Biochemist: The target is a bacterial nitroreductase family deazaflavin-dependent oxidoreductase.

Its sequence is: MMHLSTTTSCRWYGALLVSLCLFGGAPAATTWAQTEKPVTKADLEQVANESNVEITTIGRKSGKPHTKPIWFVYDQGHLYLQAGREGKTDWYQNLKKDPQLTLKIATLTFTGKAQFIDEAKETERIHNLFKQKYLAARVAGAVGSSIGHGRAVEVVLPVQ

The starting minibinder is: STEEEIEEAVKFIYELLFYVYANSNDEEYEKDLAEFKKFTEKLDPELFEEAQARVEEYKAQQQ

The predicted pose of the binder on its target:
């Protein structure tokens, strides 16, 4: 193998651009810094049955990332979360200050923004989605009063 | 079968333990866990221990 590893990143065999390694002065490195591919409905459907999502929020006091695994539900293009303890969880309170978040479900990672759901009928609908997915939500209340009846959040995904 | 019923019960307790972990702030977690354990020990302490072991396995994999 030719070790072009020192000059390389270049896909030289038919790579017409091998010698055009783009660097920081090159817009490609800056432009690529986090151009995020849009997550698709098909992507979400593939991971809808996963038990947990890792949510990353911006710590409201520290300004640093705060990551925690939580429950989630996917329903027909919509992603929902719920926060127990009347919304007093750190991740929910972090979103109240800065609604930008990152989700990781299995190998799928993407960003979105929190939309807080306060309307009672929609909250009840979302609670029922959680009860369909999680046995513990269906029998919640026997061991803790608000389990499965948390404050609902929709994750709004970037359009494009 | 009895084995299937035990697995479903462990999965139920596991989901509840995970919900407590996910919904407790760091400074409240030990208190919330103790309250949950108090209830589940009345039901079946062996199932609680198995479910807690699965939670600890999950936490270890997050390293």
């Amino acid at each position: 193998m030719m070790h072009l590893s020192t000059t390389t990143s270049c896909r030289w065999y038919g790579a017409l651009l091998v010698s055009l390694c783009l660097f920081g002065g090159a817009p490609a490195a800056t432009t690529w810094a986090q151009t995020e591919k849009p997550v698709t409905k098909a992507d979400l459907e593939q991971v809808a049955n996963e038990s947990n999502v890792e949510i990353t929020t911006i710590g409201r006091k520290s300004g640093k990332p705060h990551t925690k695994p939580i429950w989630f539900v996917y329903d027909q293009g919509h992603l929902y979360l719920q926060a127990g303890r009347e919304g007093k969880t750190d991740w929910y309170q972090n979103l109240k200050k800065d609604p930008q978040l990152t989700l990781k479900i299995a190998t799928l990672t993407f960003t979105g923004k929190a939309q807080f759901i306060d309307e009672a009928k929609e909250t009840e609908r979302i609670h029922n989605l959680f009860k369909q997915k999680y046995l513990a939500a269906r029998v919640a209340g026997a061991v803790g009063s608000s389990i499965g009846h948390g404050r609902a959040v929709e994750v709004v995904l970037p359009v494009q | 079968s009895t084995e299937e019923e035990i697995e479903e019960a462990v999965k139920f307790i596991y989901e509840l333990l995970f919900y407590v972990y996910a919904n407790s702030n760091d400074e409240e977690y030990e208190k919330d866990l103790a309250e949950f354990k108090k209830f589940t020990e009345k039901l079946d302490p062996e199932l609680f221990e198995e479910a807690q072991a699965r939670v600890e396995e999950y936490k270890a994999q997050q390293q």

Structural biologist: Every structure and outcome here is computed, and none rests on a binding measurement.

Biochemist: What happens when the starting binder, our reference, takes L16->I + Y19->I + N23->T + F39->M?

Structural biologist: L16 rests against target A136 and I147, and Y19 against target W71 and I147. N23 hydrogen-bonds to the target's G84 backbone and touches its T89, while F39 grazes target V143. Together the mutations are expected to reduce affinity. No reliable binding pose emerges, and no single mutation can be blamed.

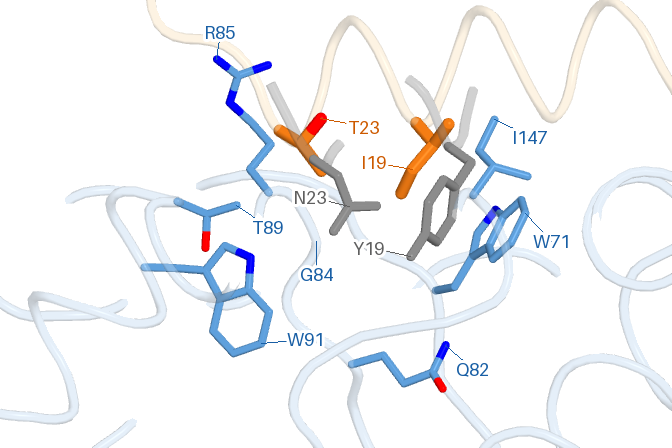
Y19->I + N23->T, with old side chains in gray, new ones in orange and target residues, including W71, G84, T89 and I147, in blue. Dashes in these pictures mark polar contacts in a single prediction; the text counts only contacts that most of the models share.

Biochemist: What about Y21->F?

Structural biologist: Y21, in the binder's first helix, touches target P69 and hydrogen-bonds through its backbone to target K68. Predicted affinity stays about level, so the reference stands. The pose shifts, but phenylalanine keeps both contacts, suggesting that neither needs the hydroxyl.

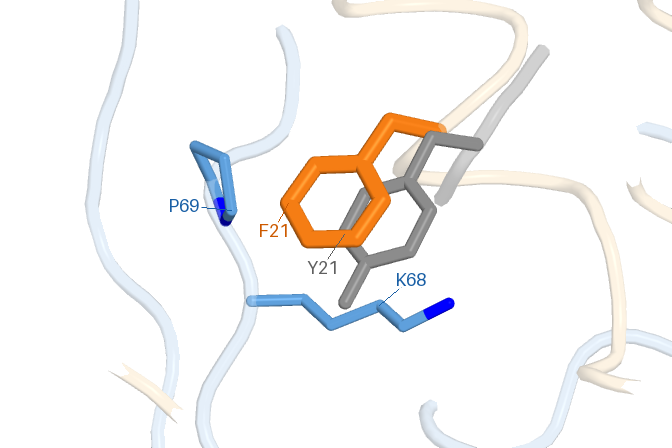
Y21->F beside target K68 and P69, with the old binder laid onto the new pose.

Biochemist: And next door, A22->V?

Structural biologist: The alanine sits against target I70. Valine is expected to reduce affinity, and the binder can no longer be placed with confidence. A branched side chain may be too bulky so close to the target's strand.

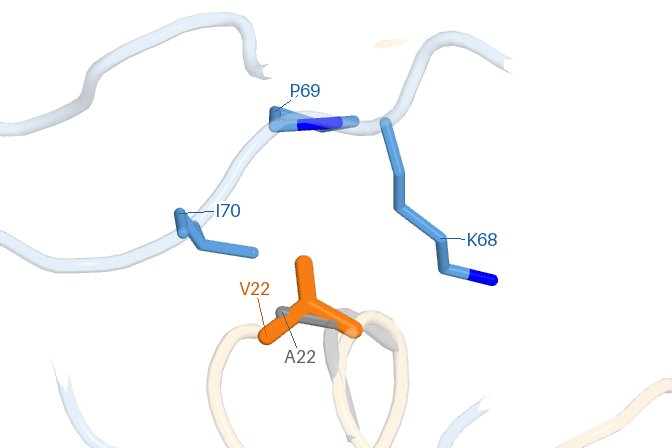
A22->V near target K68, P69 and I70.

Biochemist: How does A22->G fare?

Structural biologist: This removes the methyl group beside target I70. It is expected to enhance affinity, and the variant becomes the reference. In a shifted pose, the glycine backbone hydrogen-bonds to target W91 and binder D26 gains a salt bridge with target K68, although binder Y58 leaves target P69. Having no side chain probably lets the helix settle closer.

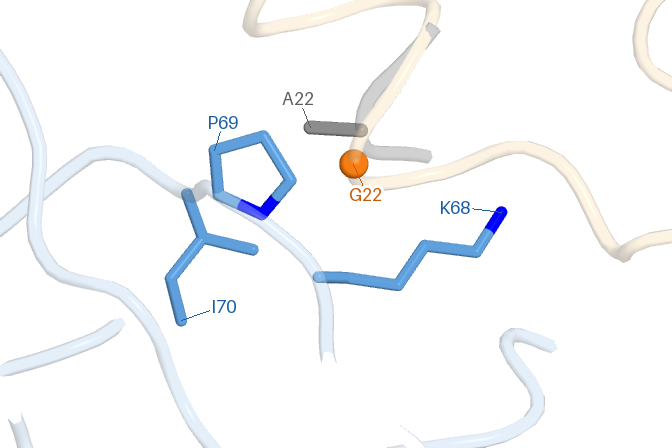
A22->G near target K68, P69 and I70.

Biochemist: With G22 in place, what does I6->L + V10->R + K11->I + N23->Q do?

Structural biologist: I6 and V10 have no lasting target contact, K11 leans on target L135, and N23 meets target G84 and T89. The set is expected to enhance affinity, and all four carry forward. L6 still lacks a steady partner, R10 brushes target Y13, and I11 keeps the contact with target L135. Q23 hydrogen-bonds to the target backbone at Q82 and G84 and touches its A83 and T89. The pose shifts, and binder Y58 regains target P69 and hydrogen-bonds to target E54. Glutamine's longer reach may help, but its contribution isn't isolated.

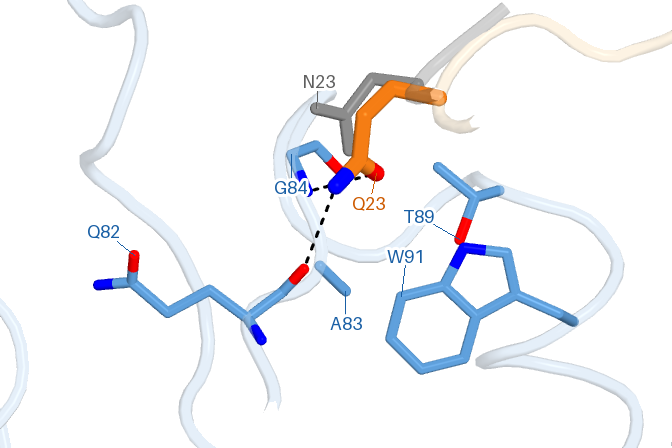
N23->Q among target Q82, A83, G84, T89 and W91.

Biochemist: What about E28->F, in the second helix?

Structural biologist: E28 forms a salt bridge with target R85. Little change in affinity is expected, and the mutation isn't kept. The ring lies against that arginine in a shifted pose, perhaps making up for the lost charge pair. Binder Q23 gains a hydrogen bond to target W91, while binder E15 and N25 lose some contacts.

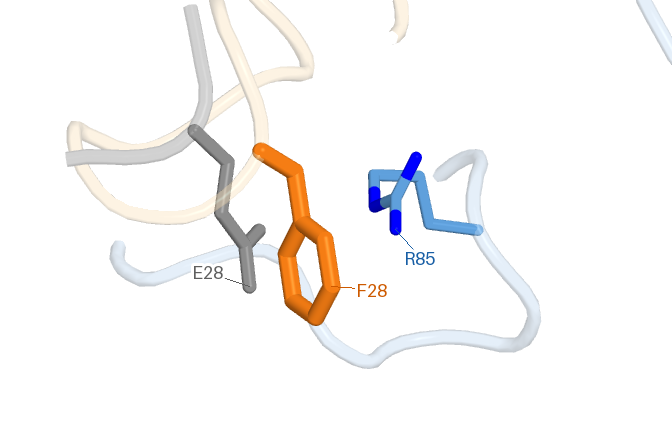
E28->F beside target R85.

Biochemist: And Q62->F, in the third?

Structural biologist: Q62 only skims target E54 and T67. Phenylalanine is expected to enhance affinity greatly, giving a new reference. Its ring settles against target T67, plausibly covering the threonine's methyl group better than a flexible, polar glutamine can. Elsewhere, binder Q23 gains the hydrogen bond to target W91, and binder L16 eases away from target I147.

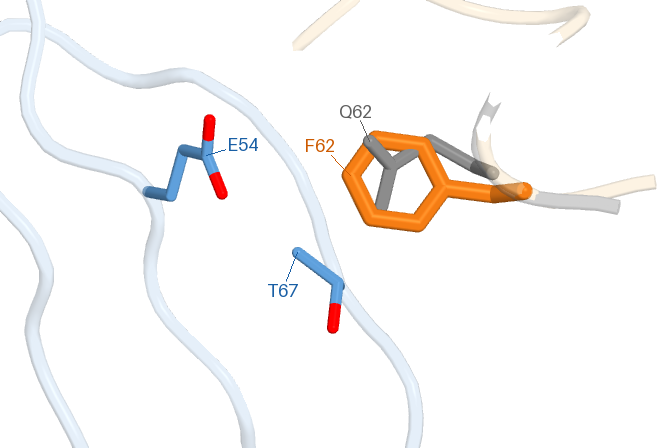
Q62->F beside target E54 and T67.

Biochemist: What comes of E15->M + Y19->F + Y21->R + N25->V?

Structural biologist: E15 touches target W71, Y134 and L135 and hydrogen-bonds to the target backbone at L135 and A136. Y19 meets target W71 and I147, Y21 meets target K68 and P69, and N25, in a loop, hydrogen-bonds to the target backbone at K88 and D90. This combination is expected to reduce affinity sharply, and it yields no dependable pose. Methionine and valine side chains cannot replace those polar bonds, which may contribute, though the four effects can't be separated.

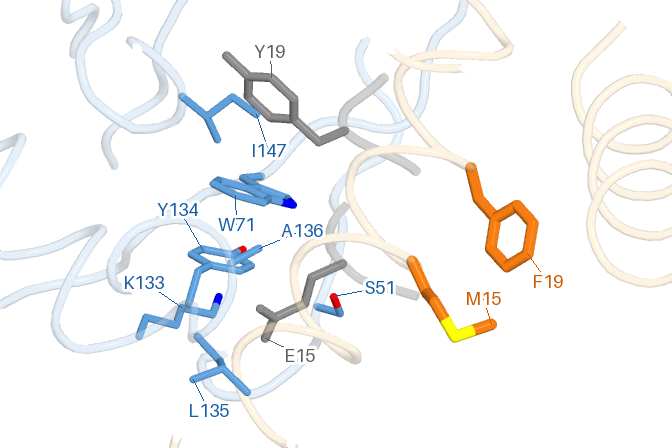
E15->M + Y19->F near target W71, Y134, L135, A136 and I147, with the variant laid onto the earlier design's pose.

Biochemist: What does G22->E do?

Structural biologist: The glycine lies in light contact with target K68, P69, I70 and W91. A large reduction in affinity is expected, with the binder's placement left uncertain. Since glycine is favored over alanine, and alanine over valine, the likely reason is lack of room.

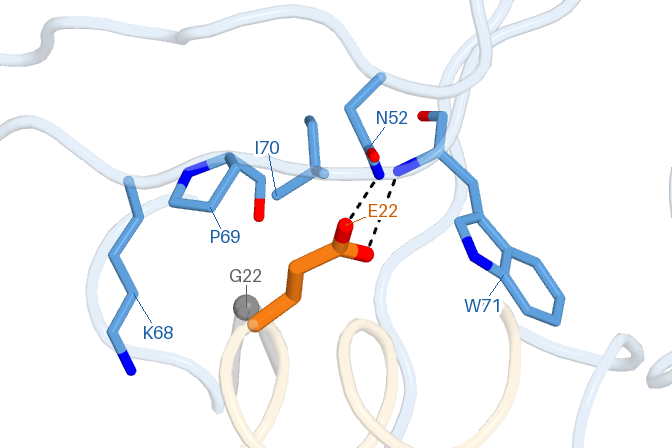
G22->E near target N52, K68, P69, I70 and W71.

Biochemist: How does Y21->F behave in the present reference?

Structural biologist: Y21 now rests against target K68 and P69, still with its backbone hydrogen bond. This time the mutation is expected to reduce affinity strongly. Phenylalanine keeps those contacts, but the pose shifts: binder F36 loses target I147, while binder L16 moves against it. That doesn't clearly explain the drop, but it shows that a mutation tolerated in one design can be costly in another.

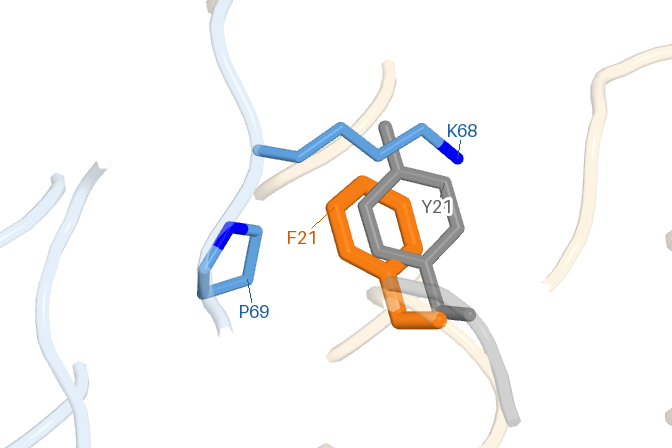
Y21->F with target K68 and P69, the old binder superposed on the new pose.

Biochemist: What about adding a hydroxyl with F12->Y?

Structural biologist: F12 covers a hydrophobic patch on a target helix, made of L135, A136 and V139. Affinity is expected to hold roughly steady, and F12 stays. Tyrosine covers the same patch, so the ring is probably what counts. Binder Q23 loses its bond to target W91 without evident cost.

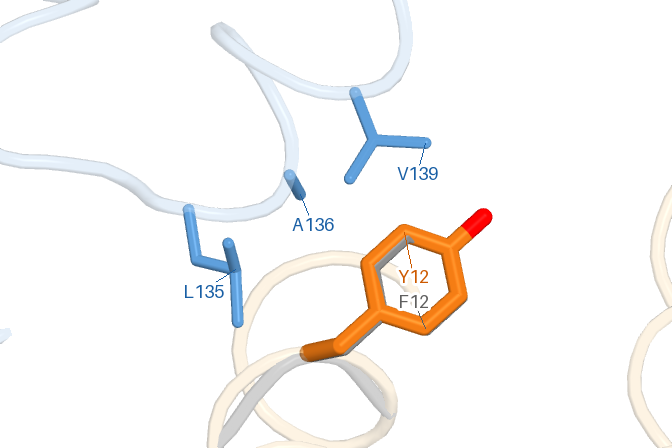
F12->Y against target L135, A136 and V139.

Biochemist: And reversing a charge with E7->K?

Structural biologist: E7, in the first helix, has no persistent partner on the target. Expected affinity is essentially unchanged, and so the reference stands. Lysine finds no partner either, which probably explains the tolerance, although the bond from binder Q23 to target W91 again disappears.

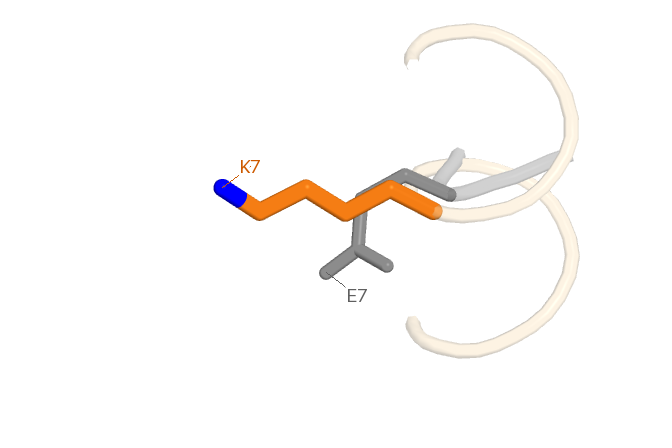
E7->K, with no target residue close enough to be drawn.

Biochemist: What does V20->I do?

Structural biologist: V20, in the same helix, also makes no steady target contact. Isoleucine is expected to reduce affinity greatly, though it too stays clear of the target. Binder Q23 loses its bond to target W91, but that also happens in neutral variants, so the contacts don't explain this result.

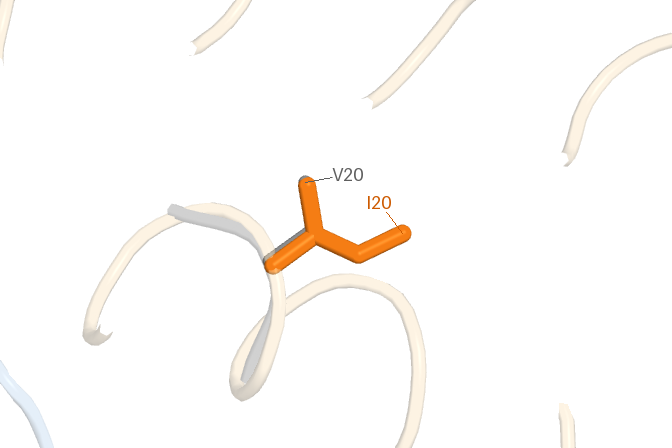
V20->I, with no target residue near enough to show.

Biochemist: How about E8->Q + L16->M + Q23->H + F62->Y?

Structural biologist: E8 grazes target L135, and L16 grazes target A136 and I147. Q23 hydrogen-bonds to target Q82, G84 and W91, and F62 rests on target T67. The expected result is much reduced affinity. Q8 remains peripheral, M16 makes firmer contact, H23 keeps the bonds to the target backbone but not to its W91, and Y62 adds a hydrogen bond to target E54. Meanwhile, binder D26 loses its salt bridge with target K68. The cause can't be assigned, but new contacts clearly don't guarantee a better prediction.

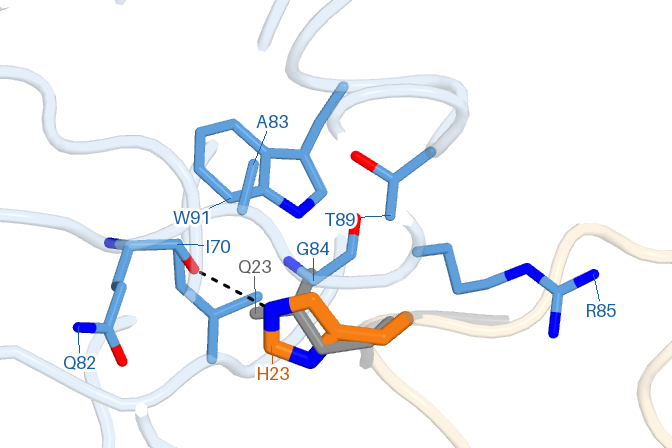
Q23->H among target Q82, A83, G84, T89 and W91.

Biochemist: And L16->T on its own?

Structural biologist: Leucine makes only glancing contact with target A136 and I147. No appreciable change in affinity is predicted, so L16 remains. Threonine touches both just as lightly, suggesting that this position contributes little here. Nearby, binder E8 takes over from binder F12 against target L135.

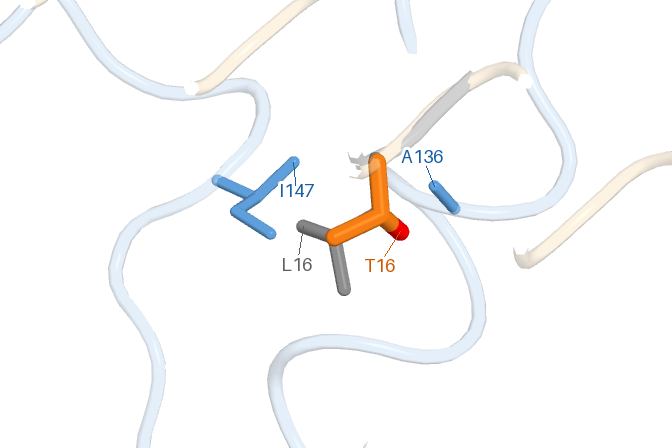
L16->T near target A136 and I147, with the old binder laid onto the new pose.

Biochemist: What happens with D32->H?

Structural biologist: D32, in the second helix, forms a salt bridge with target R85. Histidine is expected to reduce affinity severely. It hardly reaches the arginine, and binder N25 loses its bonds to the target backbone at K88 and D90. The charge pair may help hold this part of the binder against the target's loop.

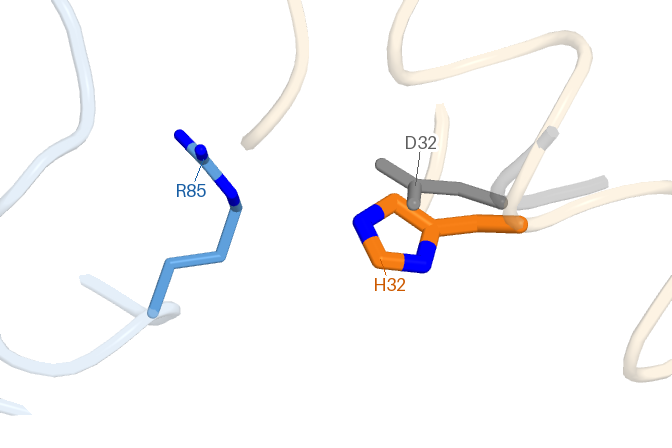
D32->H beside target R85, with the old binder laid onto the new pose.

Biochemist: What about F12->K?

Structural biologist: F12 lies across target L135, A136 and V139. A steep reduction in affinity is expected. Lysine reaches the same residues, but it brings a charge to a nonpolar patch and lacks the broad ring. That probably explains why tyrosine is tolerated and lysine isn't.

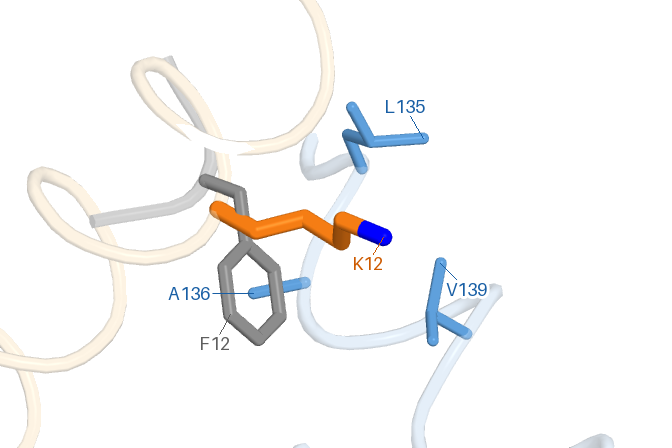
F12->K against target L135, A136 and V139.

Biochemist: And Y19->W?

Structural biologist: Y19 nestles against target W71 and I147. Tryptophan is expected to reduce affinity by a wide margin. It keeps both contacts and adds target G148, while binder Q23 loses its bond to target W91. The larger ring may fit poorly, but the contacts alone don't establish that.

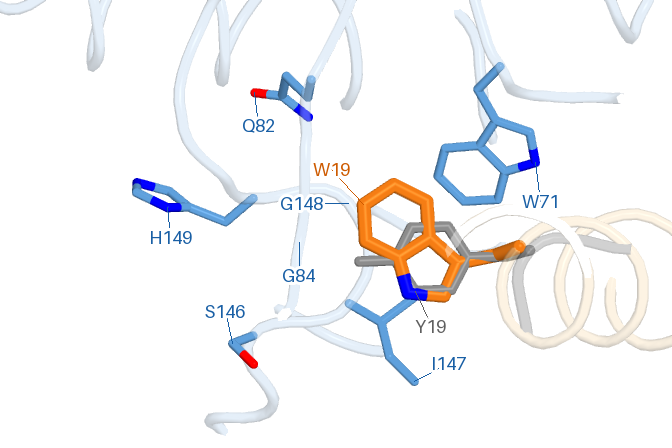
Y19->W near target W71, I147 and G148, with the old binder laid onto the new pose.

Biochemist: Which design comes out best overall?

Structural biologist: The one carrying I6->L + V10->R + K11->I + A22->G + N23->Q + Q62->F. Its interface is confidently modelled, and its predicted affinity is far above that of the start.

Its sequence is: STEEELEEARIFIYELLFYVYGQSNDEEYEKDLAEFKKFTEKLDPELFEEAQARVEEYKAQFQ

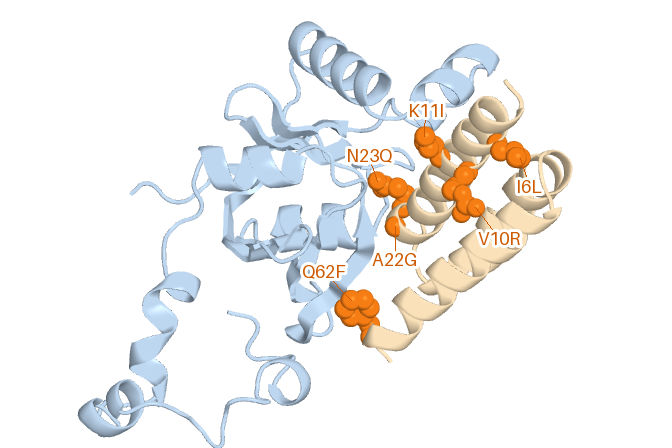
The whole final complex, with the target pale blue, the binder pale orange and side chains that differ from the start as orange spheres.

Biochemist: So what does this target want from a binder?

Structural biologist: The predictions favor an aromatic face on the first helix: phenylalanine or tyrosine at 12 for target L135, A136 and V139, Y19 for target W71 and I147, and F18 and Y21 for target P69. Glycine suits binder position 22, where space appears tight. In the third helix, they favor F62 against target T67, with Y58 meeting target E54 and P69.

The favored design also offers polar side chains to the target's backbone, through binder E15, Q23 and N25, though these are only mutated in groups. Acidic binder residues meet the target's positive charges, D26 with target K68 and D32 with target R85.

On the binder, the predictions argue against bulk at 22, lysine at 12, tryptophan at 19 and histidine in place of D32. Even V20->I and Y21->F are disfavored in the final design, whereas positions 7, 16 and 28 each tolerate the single mutation tried there.